Scientist: The target is citrate lyase holo-[acyl-carrier protein] synthase from Bacillota: MNKKEQVIEEILNAREKRAEMQRELINIYKNTLISFTLNIPGVEKHNPTFTKIHENGIELLEEELEKQNIKLLHKIVQTTADGDEAFLVVDADQWRVKRVTTSIEENHKLGRLFDFDVINVNGEQVSRSGIGLHSRKCLLCNNSAKACGRSRNHSVSELLYKIYELIDYEELYISNF

The starting minibinder is: MEEFRRYVEILAHSFDISIKELARILINRLEKKLERDGDKMTEEERERYEELIEFLKEILRNE

The two are predicted to dock like this:
């Protein structure tokens, strides 16, 4: 087994453990869960830059939850082979939570990189269509991200180039102001 | 099987590896799952895993 295949194996293991944690938190708290990761293509899922962006995403989420008077019941933040992940258990209904997370994804310059997965008390993923919104858009084009990924329209290299371009713009802009 | 084929293709693309490389990884994972948990599975579940493994092995044979 080559090194790249070993890295992929570890990524898949981490995804499996994430799903287990989601089920455990739902069983313990019986409340709406936000599972937060970054949409990073390729096998390099973690570095200090991505960790900082993930931390910024958590800060944005917590600020909006507080603004909406949504109580945070539990928070876990971890670094895994599949990148940084966070779990936030919140005291609000699935649709209210989905509107909060979608607003962040749509309105932030790095929002297309944020993957806020909302999971209801039954362990089911809450969809954007359930609040009357279209699917998440591709980083590179106006097609839905799901449809674009299915057709494999863009290479990993093109997607990574765009991601780093967006990160550089955000760091330069925010750091100077 | 068509949805599974698409899933395998998309996942291989996202990792920037060939479909054969991903197929080897998935076969290993599915076989280990059967070894660990096969006695806790229904007959339909075991047949599903075996069907998926055979599909993946065909990918290795053909390309």
């Amino acid at each position: 087994m080559n090194k790249k295949e070993q890295v992929i194996e570890e990524i898949l293991n981490a995804r499996e453990k994430r799903a287990e944690m989601q089920r455990e938190l739902i069983n313990i708290y019986k409340n709406t869960l936000i599972s937060f990761t970054l949409n990073i293509p390729g096998v390099e899922k973690h570095n200090p830059t991505f960790t900082k962006i993930h931390e910024n995403g958590i800060e944005l989420l917590e600020e909006e939850l507080e603004k909406q008077n949504i109580k945070l019941l539990h928070k876990i933040v971890q670094t895994t082979a599949d990148g940084d992940e966070a779990f936030l258990v919140v005291d609000a209904d699935q649709w209210r939570v989905k509107r909060v997370t979608t607003s962040i994804e749509e309105n932030h310059k790095l929002g297309r990189l944020f993957d806020f997965d909302v999971i209801n008390v039954n362990g089911e993923q809450v969809s954007r269509s359930g609040i009357g919104l279209h699917s998440r858009k591709c980083l590179l084009c106006n097609n839905s991200a799901k449809a674009c990924g299915r057709s494999r329209n863009h290479s990993v290299s093109e997607l990574l180039y765009k991601i780093y371009e967006l990160i550089d713009y955000e760091e330069l802009y925010i750091s100077n102001f | 099987m068509e949805e599974f084929r698409r899933y395998v293709e998309i996942l291989a693309h996202s990792f920037d590896i060939s479909i054969k490389e991903l197929a080897r990884i998935l076969i290993n994972r599915l076989e280990k799952k059967l070894e660990r948990d096969g006695d806790k599975m229904t007959e339909e579940e075991r047949e599903r895993y075996e069907e998926l493994i055979e599909f993946l092995k065909e990918i290795l044979r053909n390309e």

All structures and binding effects here are model predictions, and experiments might show something different.

Is S14E/R29M an upgrade?

Colleague: Yes, a predicted upgrade, and it becomes the reference. In the binder's first helix, Glu14 keeps serine's backbone hydrogen bond to target Gly42 and adds salt bridges to target Arg15 and Lys45. In the second helix, Met29 still lies against target Glu9 and Leu12, but gives up arginine's salt bridges to Glu9 and Glu16 and its hydrogen bond to Asn13. This variant alone cannot assign the credit.

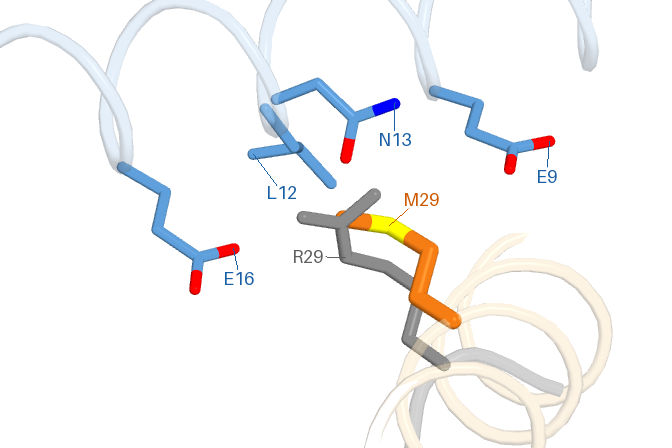
R29M, with the old side chain in gray, the new one in orange, and target Glu9, Leu12, Asn13 and Glu16 in blue. Throughout, dashed lines are the polar contacts of just the one model drawn; the description keeps to bonds found in a majority of the models.

Scientist: What would you expect L11F/E14L to do to binding strength?

Colleague: Probably weaken it greatly, and no reliable pose emerges. Binder Leu11 touches target Leu12 in the reference, and phenylalanine may be too bulky there, while Leu14 cannot form glutamate's salt bridges. Either could be responsible.

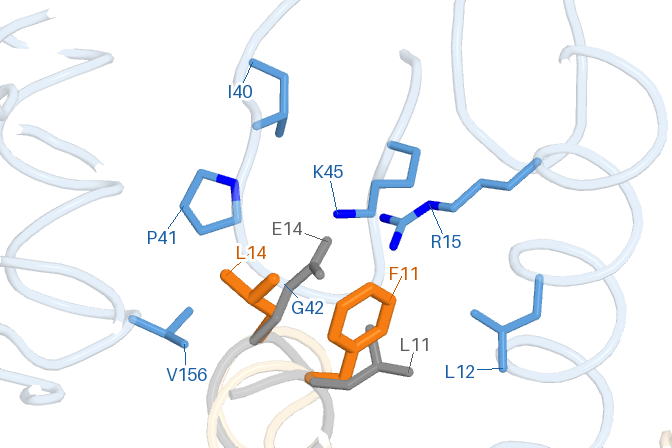
L11F/E14L laid onto the reference pose, near target Leu12, Arg15, Gly42 and Lys45.

Scientist: With E14K, does the binder become less sticky?

Colleague: Yes, less sticky in the prediction. Binder Lys14 keeps the backbone bond to target Gly42 but loses the salt bridges to Arg15 and Lys45. A positive charge probably suits those positive neighbors poorly.

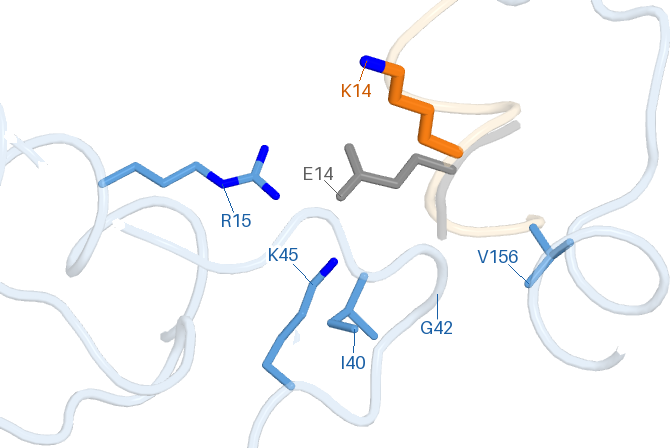
E14K beside target Arg15, Gly42 and Lys45.

Scientist: Rate L26E/N28M: helps, hurts, or neutral?

Colleague: It hurts badly, by prediction, leaving no dependable pose. In the reference's second helix, Leu26 just grazes target Leu12, and Asn28 hydrogen-bonds to target Glu9. Methionine forfeits that bond, and glutamate might disturb the binder's own packing, but the effects cannot be separated.

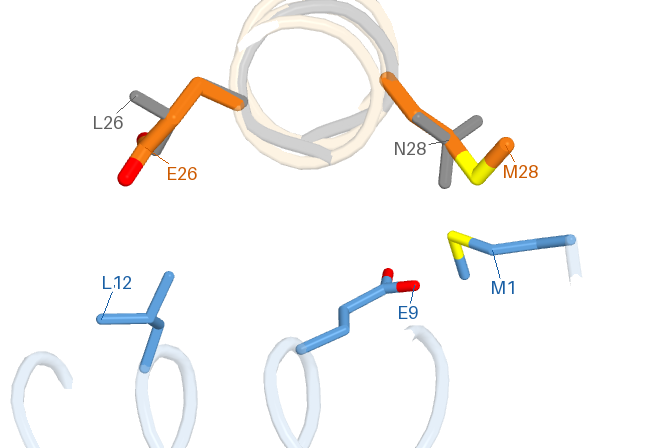
L26E/N28M laid onto the reference pose, near target Met1, Glu9 and Leu12.

Scientist: Is I17W a neutral change for binding?

Colleague: No, it is predicted to be very detrimental. Ile17, in the loop between the binder's helices, rests against target Lys4 and Ile8. Tryptophan keeps those contacts and reaches Glu5 too, so the contacts don't explain the drop. Its bulk may fit poorly.

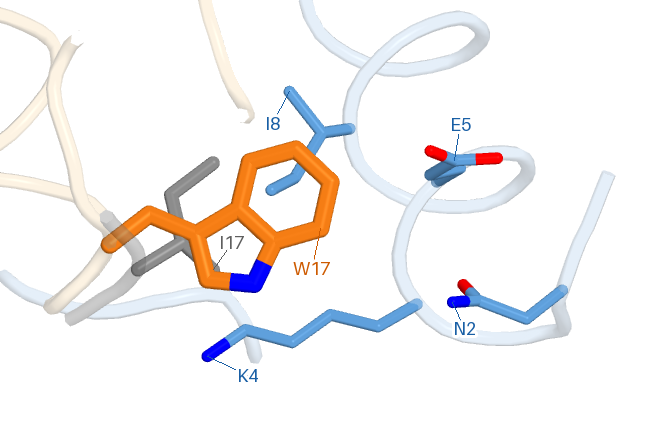
I17W with target Asn2, Lys4, Glu5 and Ile8.

Scientist: What is your best estimate of whether F15Y strengthens, weakens or preserves binding?

Colleague: It weakens it sharply, by this estimate, and the binder has no convincing placement. Binder Phe15 nestles among target Ile8, Ile11, Leu12 and Val43. Tyrosine adds only a hydroxyl, which this greasy patch probably accommodates poorly.

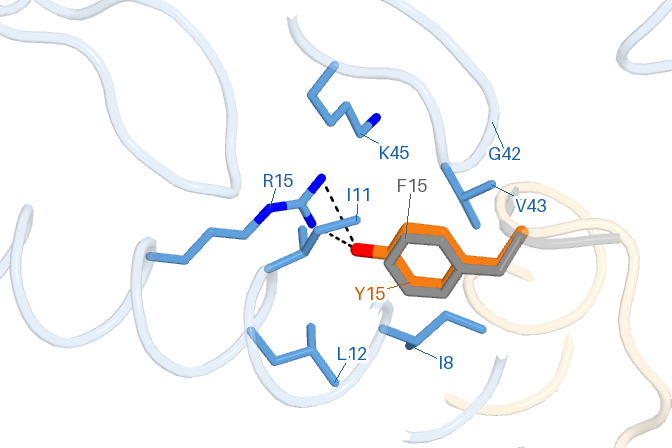
F15Y among target Ile8, Ile11, Leu12, Arg15 and Val43.

Scientist: Is M29R an upgrade?

Colleague: Yes, a predicted upgrade, and the new reference. Binder Arg29 keeps methionine's contacts with target Glu9 and Leu12 and recovers the salt bridges to Glu9 and Glu16 and the hydrogen bond to Asn13. A long positive side chain seems to suit this acidic helix face. Only S14E now differs from the start, so it accounts for the gain so far.

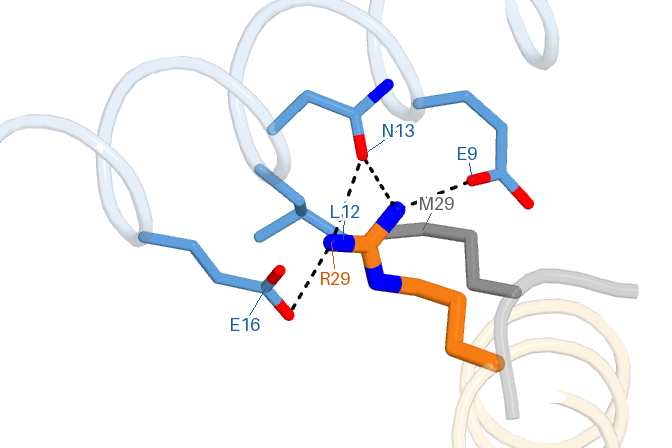
M29R facing target Glu9, Leu12, Asn13 and Glu16.

Scientist: What would you expect from F15Y/K33A?

Colleague: Probably much weaker binding. Binder Tyr15 hydrogen-bonds to target Arg15, but loses phenylalanine's contact with Val43 and its backbone bond to Lys4. Binder Ala33 drops lysine's salt bridge to target Glu16. F15Y fares badly alone, so it may be enough to explain this.

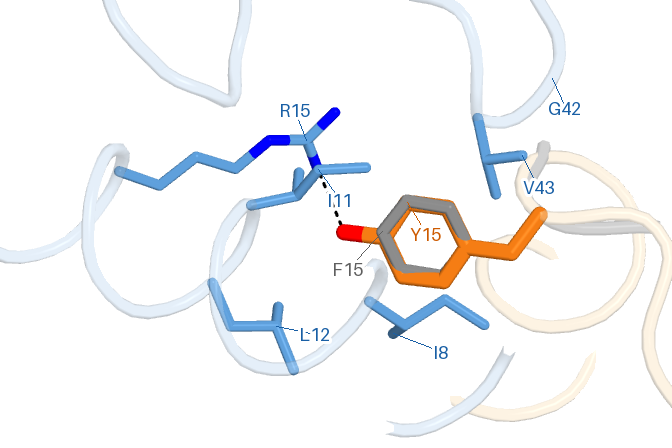
F15Y beside target Ile8, Ile11, Leu12, Arg15 and Val43.

Scientist: Does R6F make the binder less sticky?

Colleague: No, it is predicted to be about equally sticky, so the reference stays. Arg6, early in the binder's first helix, lies against target Arg150 despite their like charges. Phenylalanine removes that repulsion and touches Lys146 as well, to no evident benefit.

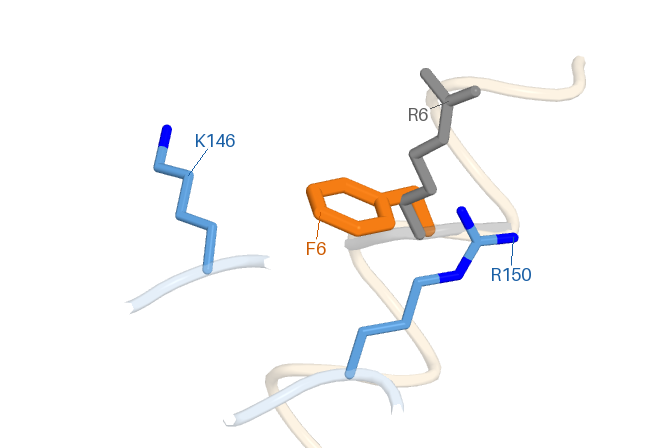
R6F near target Lys146 and Arg150.

Scientist: How do you rate E9N/E14D?

Colleague: It hurts, according to the prediction. Binder Asn9 loses glutamate's salt bridge and packing with target Arg150 and only brushes Arg152. Binder Asp14, though shorter, keeps its salt bridges to target Arg15 and Lys45. That points toward position 9, although neither replacement is isolated.

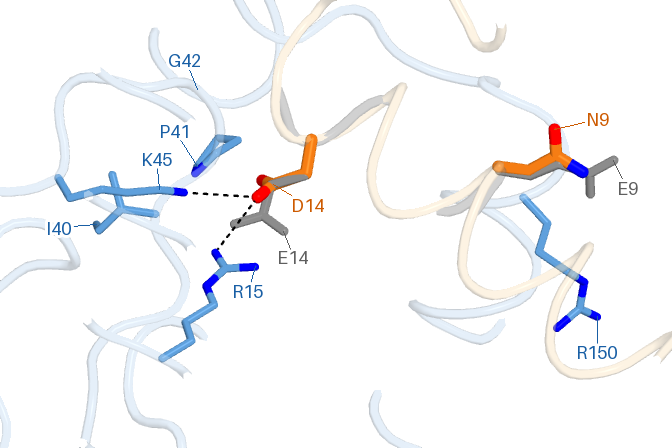
E9N/E14D with target Arg15, Gly42, Lys45 and Arg150.

Scientist: Is E9L/R29K neutral?

Colleague: No, it is computed to be detrimental. Binder Leu9 makes no lasting target contact, again losing the link to Arg150. Binder Lys29 retains most of arginine's contacts, but not the salt bridge to the target's Glu9. Either loss of charge pairing could matter.

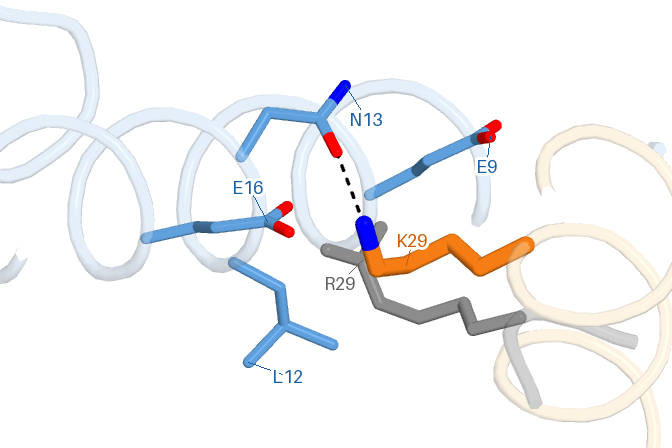
R29K facing target Glu9, Leu12, Asn13 and Glu16.

Scientist: Does F15V/D16L strengthen, weaken or preserve binding?

Colleague: It weakens it severely, by this estimate, with no trustworthy pose. Binder Val15 is probably too small to cover the hydrophobic patch as phenylalanine does. In the reference's loop, Asp16 touches target Val156 and makes a backbone hydrogen bond with Lys4, and leucine might upset that arrangement. Their shares are unknown.

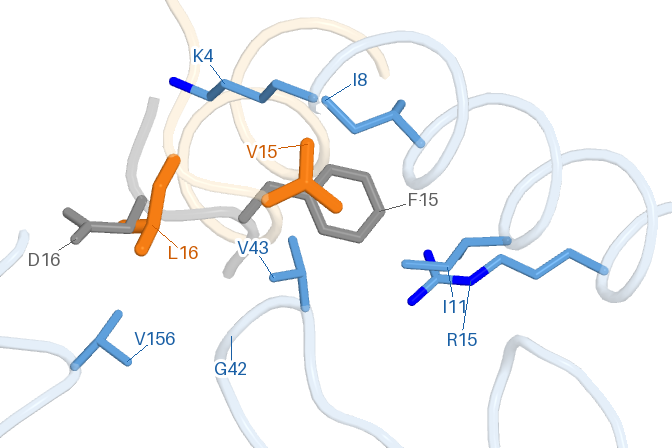
F15V/D16L near target Lys4, Ile8, Ile11, Val43 and Val156.

Scientist: Would E14F be an upgrade?

Colleague: No, a large predicted downgrade. Binder Phe14 keeps the backbone bond to target Gly42 and leans on Asn39 and Pro41, but the salt bridges vanish. Its neighbor Phe15 also loses touch with target Arg15 and Val43. The new packing apparently cannot compensate.

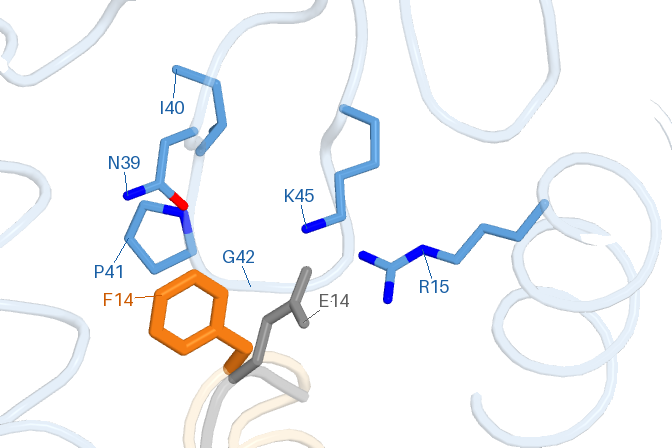
E14F with target Arg15, Asn39, Pro41, Gly42 and Lys45.

Scientist: What do you expect I10E/H13S to do?

Colleague: Probably strengthen binding, and this variant becomes the reference. In the binder's first helix, Glu10 keeps isoleucine's contacts with target Lys146 and Arg150 and adds a salt bridge to Arg150. Binder Ser13 stays against target Arg152, trading histidine's hydrogen bond to the His154 backbone for one to the Gly149 backbone. An acid plausibly suits this basic patch, but the credit belongs to the pair.

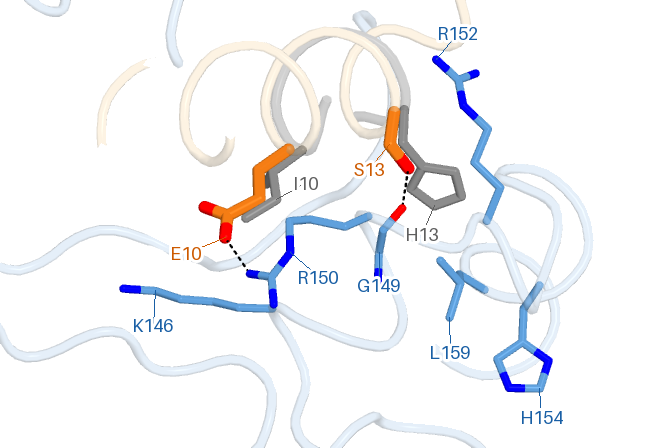
I10E/H13S beside target Lys146, Gly149, Arg150, Arg152 and His154.

Scientist: Is the R24Y variant less sticky?

Colleague: No, about equally sticky in the model, and it is not kept. Arg24, in the binder's second helix, forms a salt bridge with target Glu5, whereas tyrosine has no persistent partner. That bridge seems dispensable, perhaps because it is exposed to water.

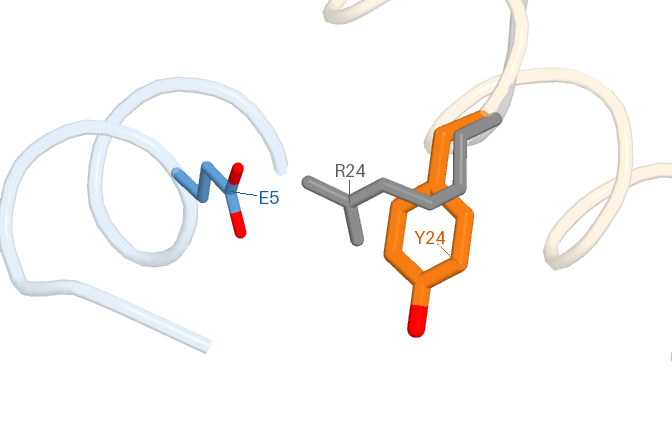
R24Y near target Glu5.

Scientist: Does I17V/I25L help, hurt, or neither?

Colleague: It is predicted to be neutral, so the reference stands. Binder Val17 loses contact with target Ile8 but keeps Lys4 and a backbone bond to Arg152. Binder Leu25 meets target Glu5 and Ile8 as isoleucine does. These modest hydrophobic swaps appear tolerated together.

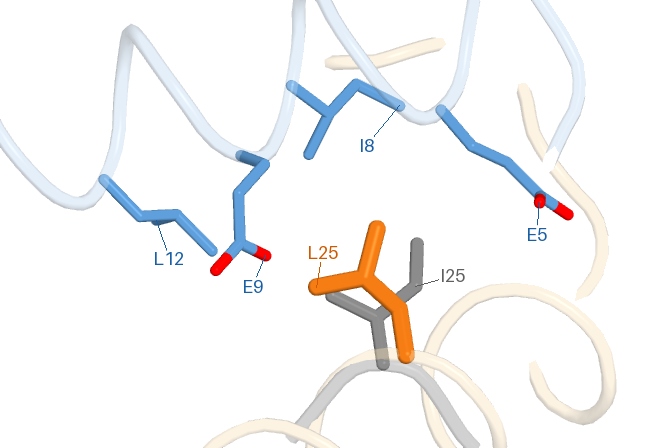
I25L with target Glu5, Ile8, Glu9 and Leu12.

Scientist: Is R6K a neutral change?

Colleague: Yes, neutral by prediction, and not carried forward. Binder Lys6 has the same contact and like charge with target Arg150 as arginine. Along with the phenylalanine result, this suggests a permissive position.

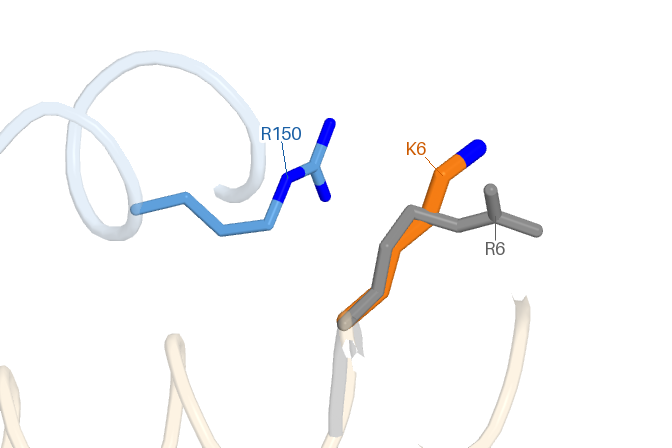
R6K beside target Arg150.

Scientist: What is your best estimate for E14I?

Colleague: It weakens binding greatly, by this estimate. Binder Ile14 retains the backbone bond to target Gly42 but has no salt bridges to Arg15 and Lys45. Lysine loses those too at a smaller predicted cost, so a hydrophobic group may be especially unwelcome in this polar spot.

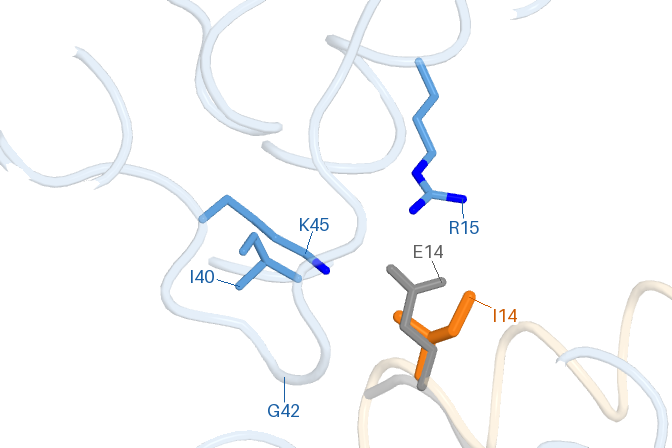
E14I near target Arg15, Ile40, Gly42 and Lys45.

Scientist: Is I25L on its own an upgrade?

Colleague: No, more of a sidegrade in the prediction, so the reference stays. Binder Leu25 keeps the contacts with target Glu5 and Ile8 and also reaches Glu9. Either similarly sized side chain seems to serve.

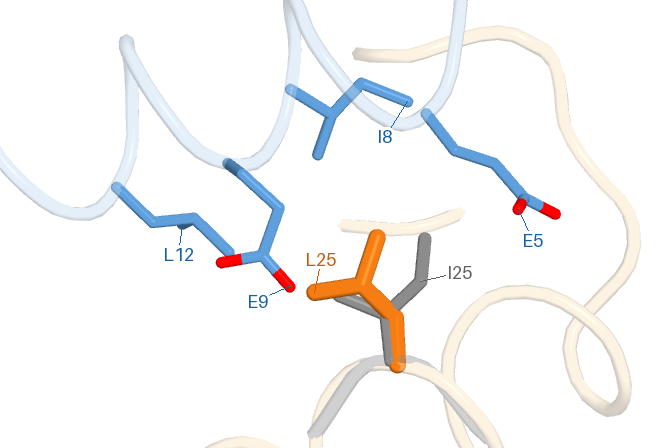
I25L against target Glu5, Ile8, Glu9 and Leu12.

Scientist: Which design comes out best overall?

Colleague: The one carrying I10E/H13S/S14E, predicted to bind far better than the start and with a confidently modelled interface: MEEFRRYVEELASEFDISIKELARILINRLEKKLERDGDKMTEEERERYEELIEFLKEILRNE

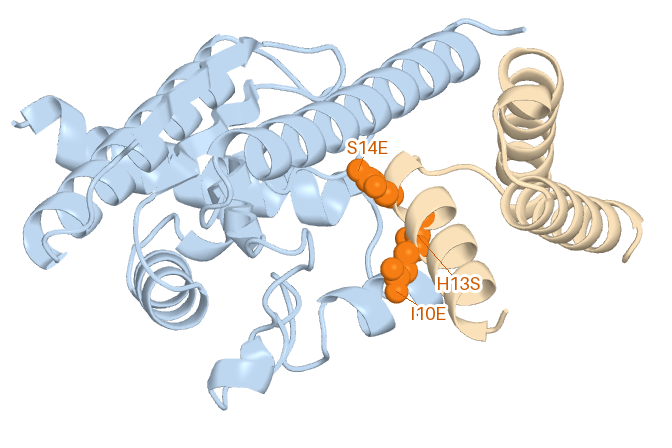
The final complex, with the target in pale blue, the binder in pale orange, and side chains that differ from the start as orange spheres.

Scientist: What does this target want from a binder?

Colleague: The predictions favor a hydrophobic anchor surrounded by complementary charges. Binder Phe15 covers target Ile8, Ile11, Leu12 and Val43, supported by medium-sized aliphatic residues at binder positions 17 and 25. Binder Glu14 pairs with target Arg15 and Lys45, and binder Arg29 with target Glu9 and Glu16. Near target Arg150 and Arg152, the favored binder combination is Glu9, Glu10 and Ser13, though their individual contributions are unresolved. Binder positions 6 and 24 look more forgiving.

In the binder, the predictions argue against hydrophobic or positive residues at 14, tyrosine at 15, tryptophan at 17 and methionine at 29. With less certainty, since the replacements come in pairs, they also discourage shrinking Phe15, removing the acid at 9, and L26E/N28M.